Side-chain replacements in a minibinder against a Thermotogota metal-dependent transcriptional regulator

A tyrosine on one helix of the target, a metal-dependent transcriptional regulator from Thermotogota, is the landmark of this site. The first helix of a 63-residue minibinder gathers around its ring and the nonpolar side chains nearby, while the third helix lies along an arginine-rich surface.

Target sequence: MGRGRKKVLTPALEDYLVVIYDIQNKQPAARISSIARRVGVSLPSVTNAVRRLADLGYVNYEKYGLIVLTPKGKRKAQNMKVLQRRIGNFFHYVIGVSEDIAEKLARHLSHFLNTKTRQRIRNFYKIIVDFDPSRAEELRAFIEESRRLVNASTLPPDVLQDLESGAPEDETEEEEE

Starting binder sequence: SSSAKKVSVSPGLMFLMLVNPKYAKAVLKKMKEKGLSLEPEQLKKVLKGIKEVEEEMKLEEEQ

Predicted starting complex, target first:
């Protein structure tokens, strides 16, 4: 009986909205099969999720299995995409975690952050959007230096030496607690 | 243009370009003046980022 038993917008349904939004950026409507392929779930699962989204007023059914976001659905998906982009870019470019981990963190956090926290993140980003070039360059320089210092502190030199001598692997940015 | 040298930029510069469209456009313009262009993957991210931030600003004005 999962969290979708009542008519509420669950994290799983929010993920469907974002996927439908992404599809509609390239096509005028989304097919259930395209959604299923993109999410990696069965057609019946997508059909059920889409029905629940329609009941909540986020999508409309069109003929031939096409799905279209309502204005409410589009606004919600856009807000989620923006929030996920902000969180993901912070973790990936500023903190230096791998892109796949940053994307996963962004998706999870976007579902569970309260409205006030989302507004504070939005307002913080708006300050950076309004930076003149001098302020932007100061922030860039800080990020570059902080990344160097974090990288130097994340692995002991003897561990880095062992990795360089012993294991030819495709290396990603390493994540530490 | 067709002969521009492809370069990649640092993570800090990418962050600023993804967050601040005015800054991103200024950097791209200066790179073009110097015969430089971003590597295709970074350029794609920056152009998408400019579009997304500008669309977000438009939505905020409509709210």
């Amino acid at each position: 009986m999962g969290r979708g038993r009542k008519k509420v917008l669950t994290p799983a349904l929010e993920d469907y909205l974002v996927v439908i939004y992404d599809i509609q950026n390239k096509q005028p409507a989304a097919r259930i099969s395209s959604i299923a392929r993109r999410v990696g779930v069965s057609l019946p699962s997508v059909t059920n999720a889409v029905r629940r989204l329609a009941d909540l007023g986020y999508v409309n059914y069109e003929k031939y299995g096409l799905i279209v976001l309502t204005p409410k659905g589009k606004r919600k998906a856009q807000n989620m995409k923006v929030l996920q982009r902000r969180i993901g870019n912070f973790f990936h470019y500023v903190i230096g975690v791998s892109e796949d981990i940053a994307e996963k963190l962004a998706r999870h956090l976007s579902h569970f952050l309260n409205t006030k926290t989302r507004q504070r993140i939005r307002n913080f980003y708006k300050i950076i959007v309004d930076f003149d070039p001098s302020r932007a360059e100061e922030l860039r320089a800080f990020i570059e230096e902080s990344r160097r210092l974090v990288n130097a502190s994340t692995l002991p030199p003897d561990v880095l030496q062992d990795l360089e001598s012993g294991a030819p692997e495709d290396e990603t940015e390493e994540e530490e607690e | 243009s067709s002969s521009a040298k492809k370069v990649s930029v640092s993570p800090g510069l990418m962050f600023l370009m993804l967050v601040n469209p005015k800054y991103a456009k200024a950097v791209l313009k200066k790179m073009k003046e110097k015969g430089l262009s971003l590597e295709p993957e970074q350029l794609k991210k920056v152009l998408k980022g400019i579009k997304e931030v500008e669309e977000e600003m438009k939505l905020e004005e409509e709210q």

All structures and outcomes come from comparing computed models, and none is measured. Each trial alters the reference, meaning the best design so far. Replacements are always in the binder, and every residue numbered above 63 belongs to the target.

Trial 1 replaces Glu56 with Asp, and the predicted effect is positive. In the third helix, Glu56 rests against target Val82 and forms salt bridges with Arg85 and Arg86. The shorter Asp keeps Val82 and Arg85, while Arg86 now pairs with binder Glu60. Sharing the arginines between two acids may suit this basic patch better. Asp56 is carried forward.

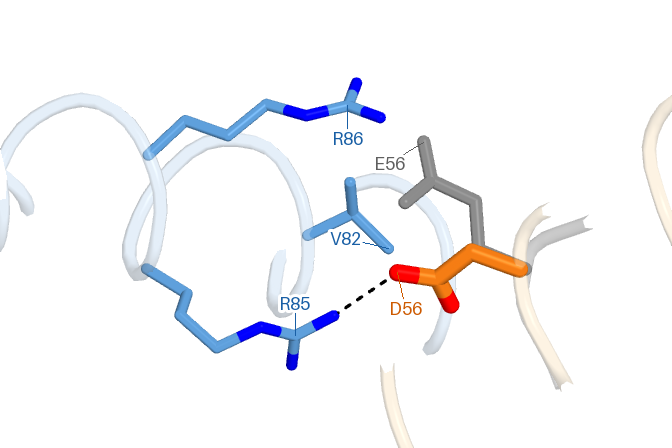
Glu56 to Asp, with the old side chain in gray, the new one in orange, and target Val82, Arg85 and Arg86 in blue. Dashes in these pictures mark polar contacts in a single prediction; only those that persist from model to model count as bonds in the text.

Trial 2 combines Glu52 to Gln with Leu59 to Phe and ranks better. Gln52 stays against target Arg85 but gives up the salt bridge. Farther along the third helix, Leu59 touches only Gln78, whereas the broader Phe ring also reaches Arg75 and Asn79. The trial does not separate the two replacements, and both enter the reference.

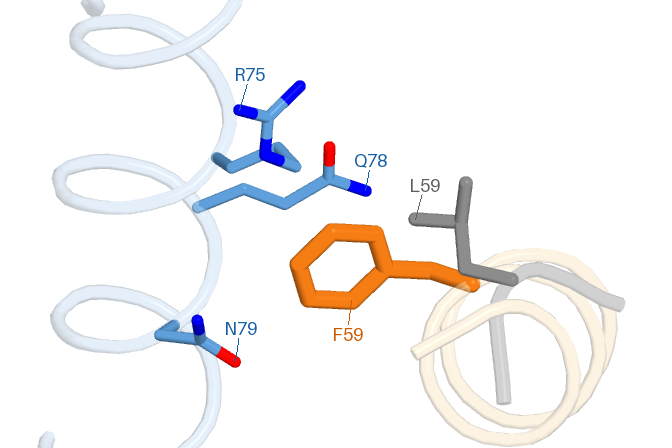
Leu59 to Phe beside target Arg75, Gln78 and Asn79.

With Gly12 to Phe, Met14 to Leu and Pro21 to Lys, trial 3 is predicted to bind far more weakly. In the first helix, Phe12 meets target Val94, Leu139, Arg140 and Ile143, but the backbone hydrogen bonds from binder positions 12 and 13 to Glu144 disappear. Leu14 loses the methionine's contact with Tyr93, and position 21 remains off the interface. Crowding by the new ring is plausible, though the other replacements may contribute.

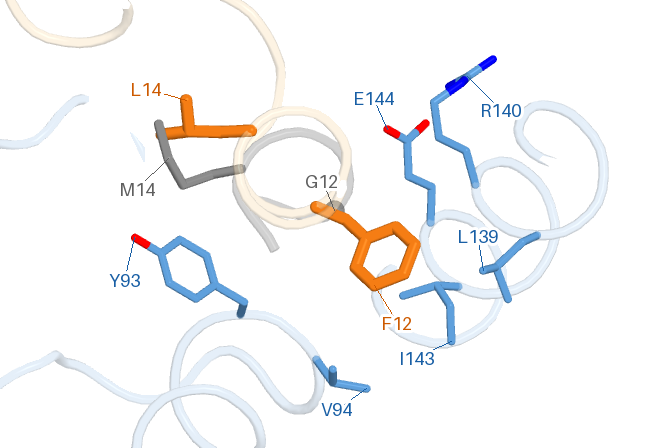
Gly12 to Phe and Met14 to Leu among target Tyr93, Val94, Leu139, Arg140, Ile143 and Glu144.

Trial 4 makes Pro11 to Ala, Leu18 to Val and Pro21 to Ser, and predicted affinity is lower. Pro11 lies against target Arg147, which Ala only grazes. Val18 still reaches Tyr93, and Ser21 has no stable partner. Smaller side chains may loosen the fit of the first helix, but no single replacement can be blamed.

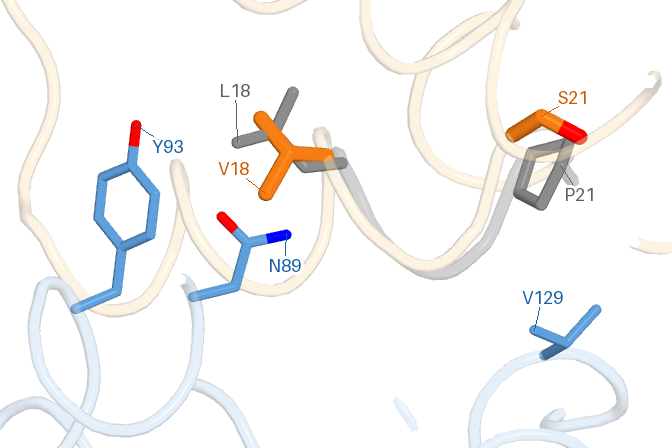
Leu18 to Val and Pro21 to Ser, with target Asn89, Tyr93 and Val129.

In trial 5, Gly12 to His with Gln63 to Glu ranks far worse. His12 contacts target Ile143 and Arg147, while binder Ser10 and the backbone at 12 and 13 all lose their hydrogen bonds to Glu144. Leu13 also leaves Arg140. Since Glu63 keeps the terminal hydrogen bond to Asn79, the likelier cause is a bulky ring displacing the start of the first helix.

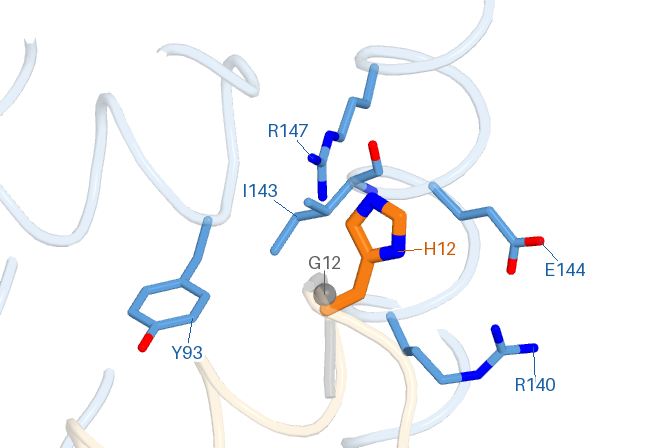
Gly12 to His near target Tyr93, Arg140, Ile143, Glu144 and Arg147.

Trial 6, Leu13 to Glu with Glu61 to Ile, is predicted to be harmless but brings no gain, so the reference stands. Glu13 stays against target Arg140 and adds a salt bridge to it, yet sits near the like charge of Glu137 and lacks the backbone bond to Glu144. These effects may cancel. Neither residue at 61 engages the target steadily.

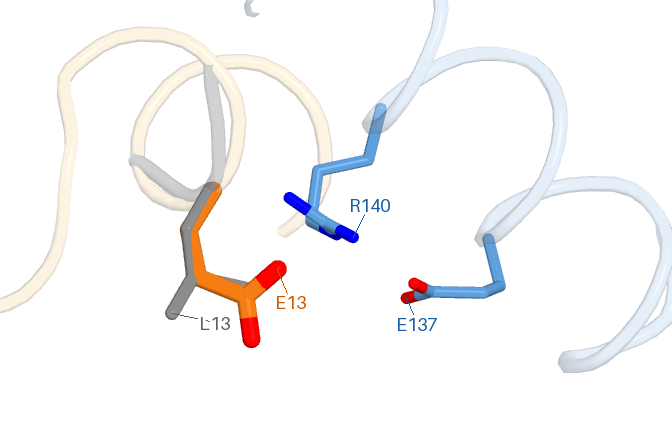
Leu13 to Glu beside target Glu137 and Arg140.

Ala26 to Tyr, alone in trial 7, leaves the ranking about the same and is not kept. The ring extends from the second helix to target Pro133, where Ala has no stable contact, and binder Asn20 settles against Val129. This added contact appears to be worth little.

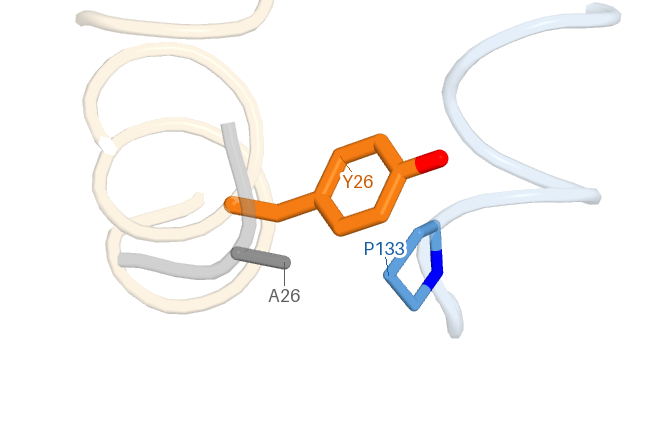
Ala26 to Tyr next to target Pro133.

Trial 8 pairs Leu13 to Val with Glu60 to Arg, and the predicted effect is negative. Glu60 forms salt bridges with target Arg86 and Arg122, and Arg puts a positive charge beside both. Binder Asp56 switches from Arg85 to Arg86, while Val13 keeps Arg140 but loses the backbone bond to Glu144. Charge repulsion is the natural explanation, although it is not isolated here.

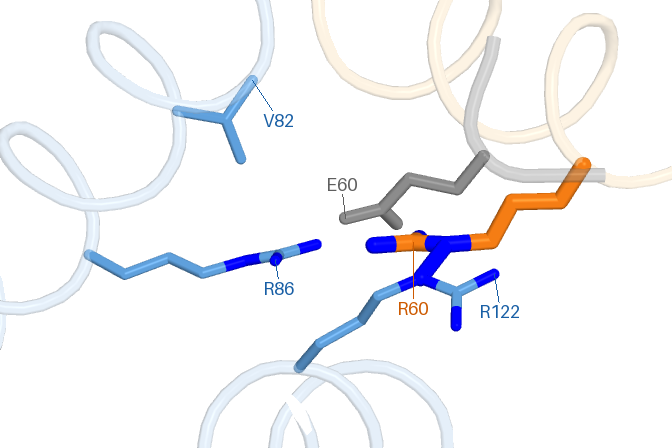
Glu60 to Arg, with target Val82, Arg86 and Arg122.

Trial 9 tests Gly12 to Val alone, which is predicted to be harmful. Val touches target Arg140, Ile143 and Glu144, but the backbone bonds to Glu144 are lost and binder Leu16 parts from Leu139. A branched side chain is probably too wide for a place where the helix approaches the target so closely.

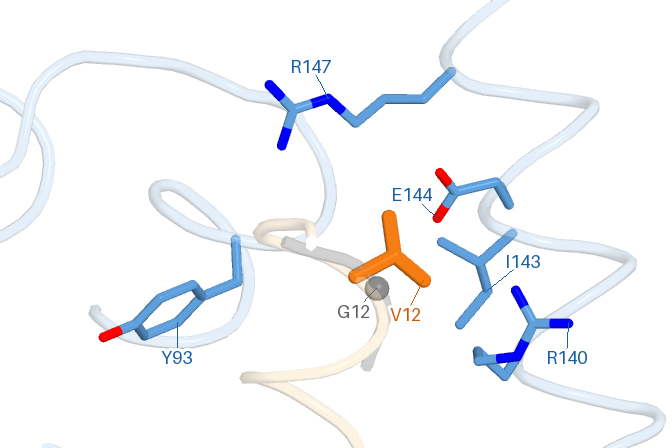
Gly12 to Val among target Tyr93, Arg140, Ile143, Glu144 and Arg147.

Glu60 to Trp, in trial 10, lowers predicted affinity. Trp still lies against target Arg122 but cannot form the salt bridges to it and Arg86. Taken with trial 8, this suggests that the value of position 60 lies in its negative charge, for which a large ring is no substitute.

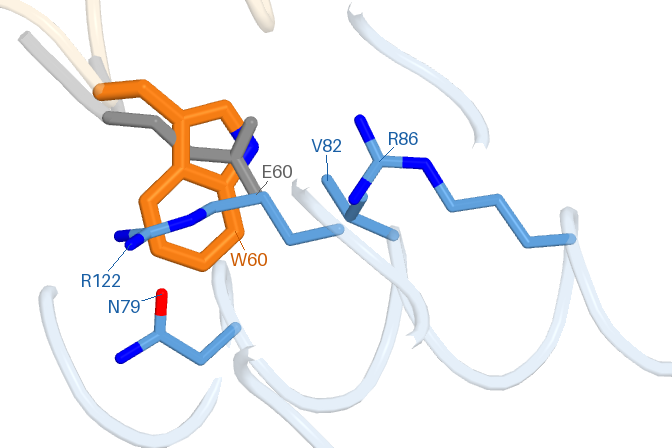
Glu60 to Trp near target Asn79, Val82, Arg86 and Arg122.

Trial 11 introduces Phe15 to Leu and Phe59 to Arg, with a strongly negative predicted effect. From the first helix, Phe15 spans target Asn89, Tyr93, Val94, Tyr125 and Ile143, and Leu falls short of Val94 and Tyr125. Arg59 retains only Gln78, and binder Gln63 loses its bond to Asn79. An underfilled nonpolar pocket and a positive charge on a basic surface could both contribute.

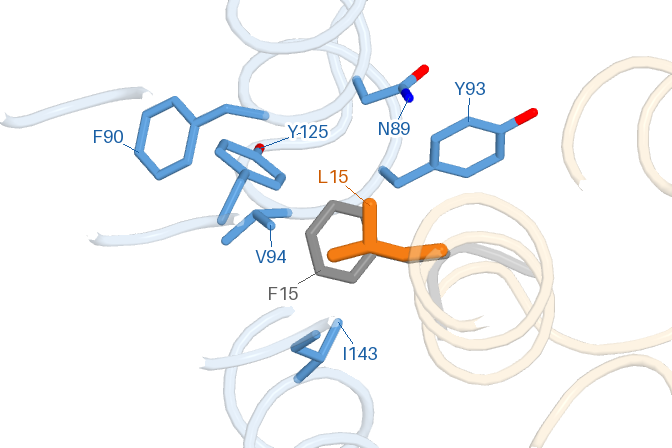
Phe15 to Leu among target Asn89, Phe90, Tyr93, Val94, Tyr125 and Ile143.

Trial 12 combines Met14 to Asn, Glu61 to Tyr and Gln63 to Glu, and it ranks far worse. Asn14 still touches target Tyr93, but offers the ring a polar amide in place of a nonpolar chain. Glu63 loses the bond to Asn79. These changes may outweigh the new contacts of Tyr61 with Arg122 and Lys126 and a salt bridge from binder Lys22 to Asp132.

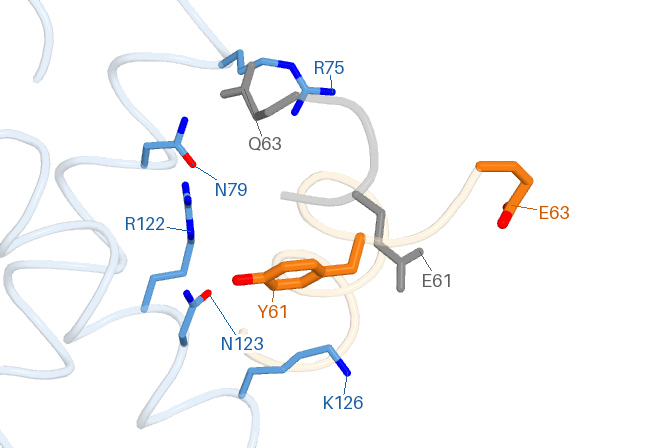
Glu61 to Tyr and Gln63 to Glu, with target Arg75, Asn79, Arg122, Asn123 and Lys126.

In trial 13, Tyr23 to Gly is predicted to be neutral and is not adopted. The second helix loses contact through this position with target Pro133, Ala136 and Glu137, including a hydrogen bond to the last. Binder Asn20 trades its bonds to the backbone of Ile128 and Phe131 for one to Val129. Either the tyrosine adds little or the rearrangement compensates.

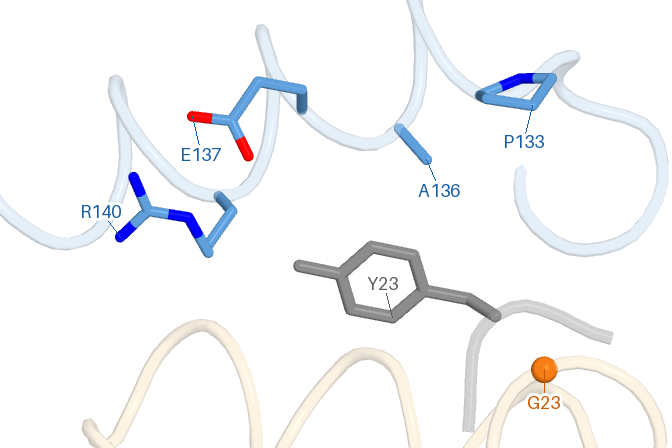
Tyr23 to Gly beside target Pro133, Ala136, Glu137 and Arg140.

With Met14 to Thr and Lys45 to Phe, trial 14 is predicted to bind more weakly. Both positions face target Tyr93. Thr14 maintains contact, but Phe45 only brushes the ring and cannot supply the lysine's hydrogen bond. The missing bond or the shorter, more polar residue at 14 could account for the decline.

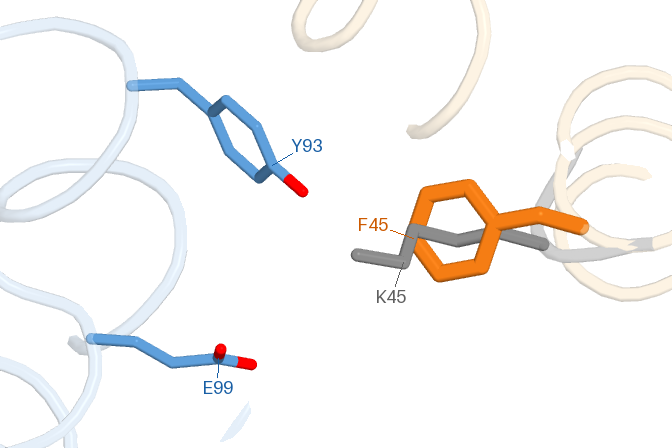
Lys45 to Phe near target Tyr93 and Glu99.

Trial 15 tests Gly12 to Ala alone, and predicted affinity is higher. The methyl group rests on target Ile143 and Glu144, although the backbone bonds from positions 12 and 13 to Glu144 are lost. Losing those bonds therefore seems insufficient to explain the results with Val, His and Phe. Size fits better: there appears to be room for a methyl and little more, and Ala also favors a helix. Ala12 joins the reference.

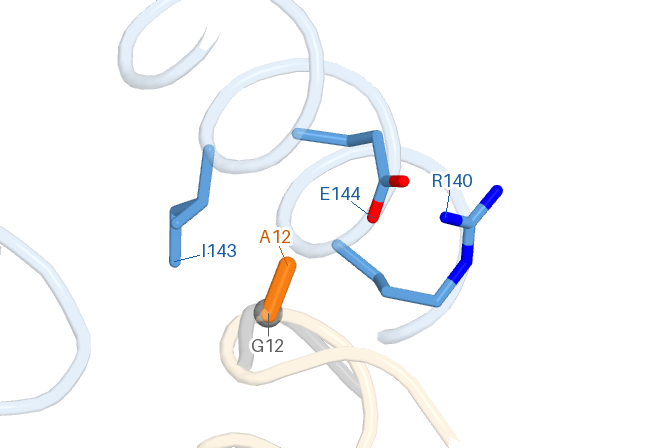
Gly12 to Ala beside target Arg140, Ile143 and Glu144.

Trial 16 makes Ser8 to Leu, Leu13 to Ser and Gly49 to Ala, and the ranking is essentially unchanged. Positions 8 and 49 have no lasting target contact before or after. Ser13 retains only a trace of the leucine's contact with target Arg140, which suggests that this contact is dispensable. The reference stays as it is.

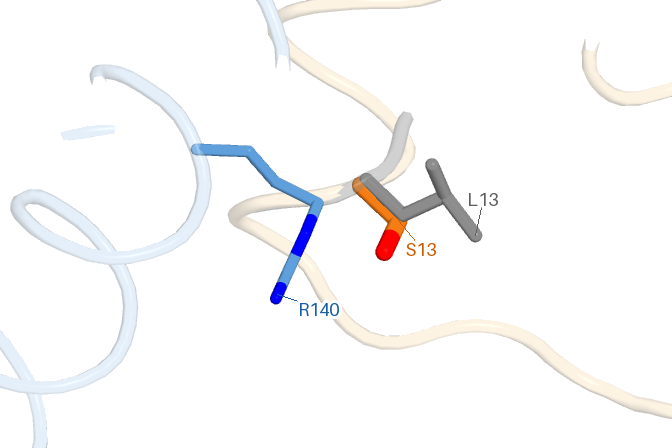
Leu13 to Ser next to target Arg140.

Trial 17 combines Leu13 to Ser, Val19 to Thr and Ala26 to Tyr, and is predicted to bind more tightly. Ser13 again only skims target Arg140, Thr19 keeps the valine's contacts with Tyr125 and Ile128, and Tyr26 touches Pro133, as Ala now does in the reference. Binder Asn20 gains contact with Val129. Ser13 and Tyr26 each appear in earlier neutral trials, which points to Thr19 or to the combination, but the contacts offer no clear explanation. All three are carried forward.

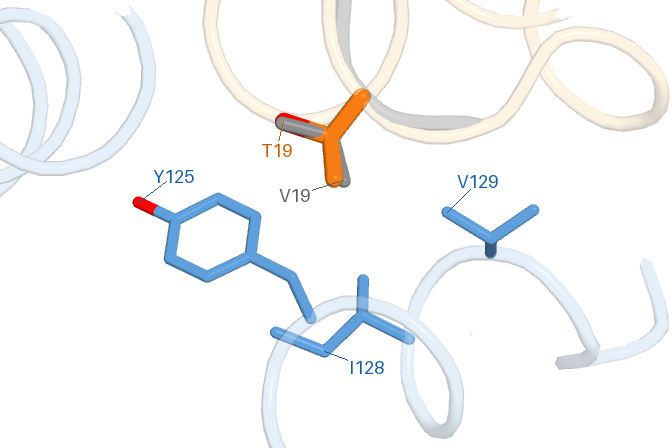
Val19 to Thr, with target Tyr125, Ile128 and Val129.

In trial 18, Phe59 to Leu leaves predicted affinity about the same, and Phe is retained. Leu keeps target Gln78 and gives up Arg75 and Asn79, so the ring's wider reach seems unnecessary here. Gln52 may thus have mattered in trial 2, although the surrounding design has since changed.

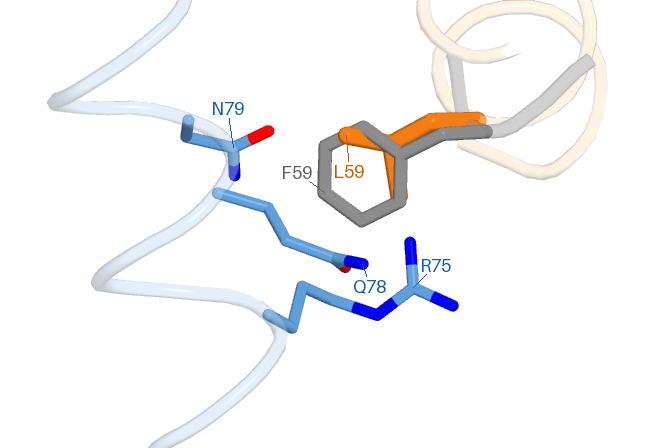
Phe59 to Leu beside target Arg75, Gln78 and Asn79.

The best design overall is that of trial 17, which ranks far better than the start and has a confidently predicted interface. It carries Ala12, Ser13, Thr19, Tyr26, Gln52, Asp56 and Phe59.

Final binder sequence: SSSAKKVSVSPASMFLMLTNPKYAKYVLKKMKEKGLSLEPEQLKKVLKGIKQVEEDMKFEEEQ

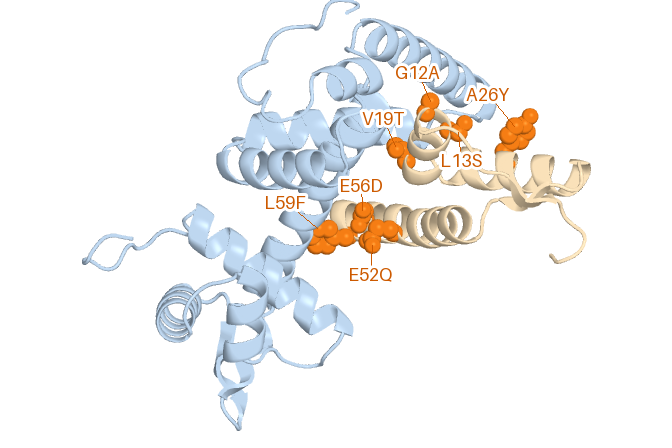
The final complex, with the target in pale blue, the binder in pale orange, and side chains that differ from the start as orange spheres.

The predictions favor a binder whose first helix fits closely against target Tyr93, Tyr125 and Ile143. Position 12 does best with Ala. Phe15 in the nonpolar pocket and Pro11, Met14 and Leu18 around Tyr93 appear worth preserving, as does Lys45, though each is tested only alongside other replacements. Thr is favored at 19 in the company of Ser13 and Tyr26, while Ser10 and Asn20 supply hydrogen bonds at the two ends of the helix.

On the third helix, the predictions favor acids facing the target's arginines, with Asp56 at Arg85 and Glu60 at Arg86 and Arg122. Position 59 accepts Phe or Leu, and positions 13, 23 and 26 are comparatively tolerant. The models argue against branched or bulky residues at 12 and against losing the acid at 60, and more tentatively against a smaller residue at 15 or a polar one at 14.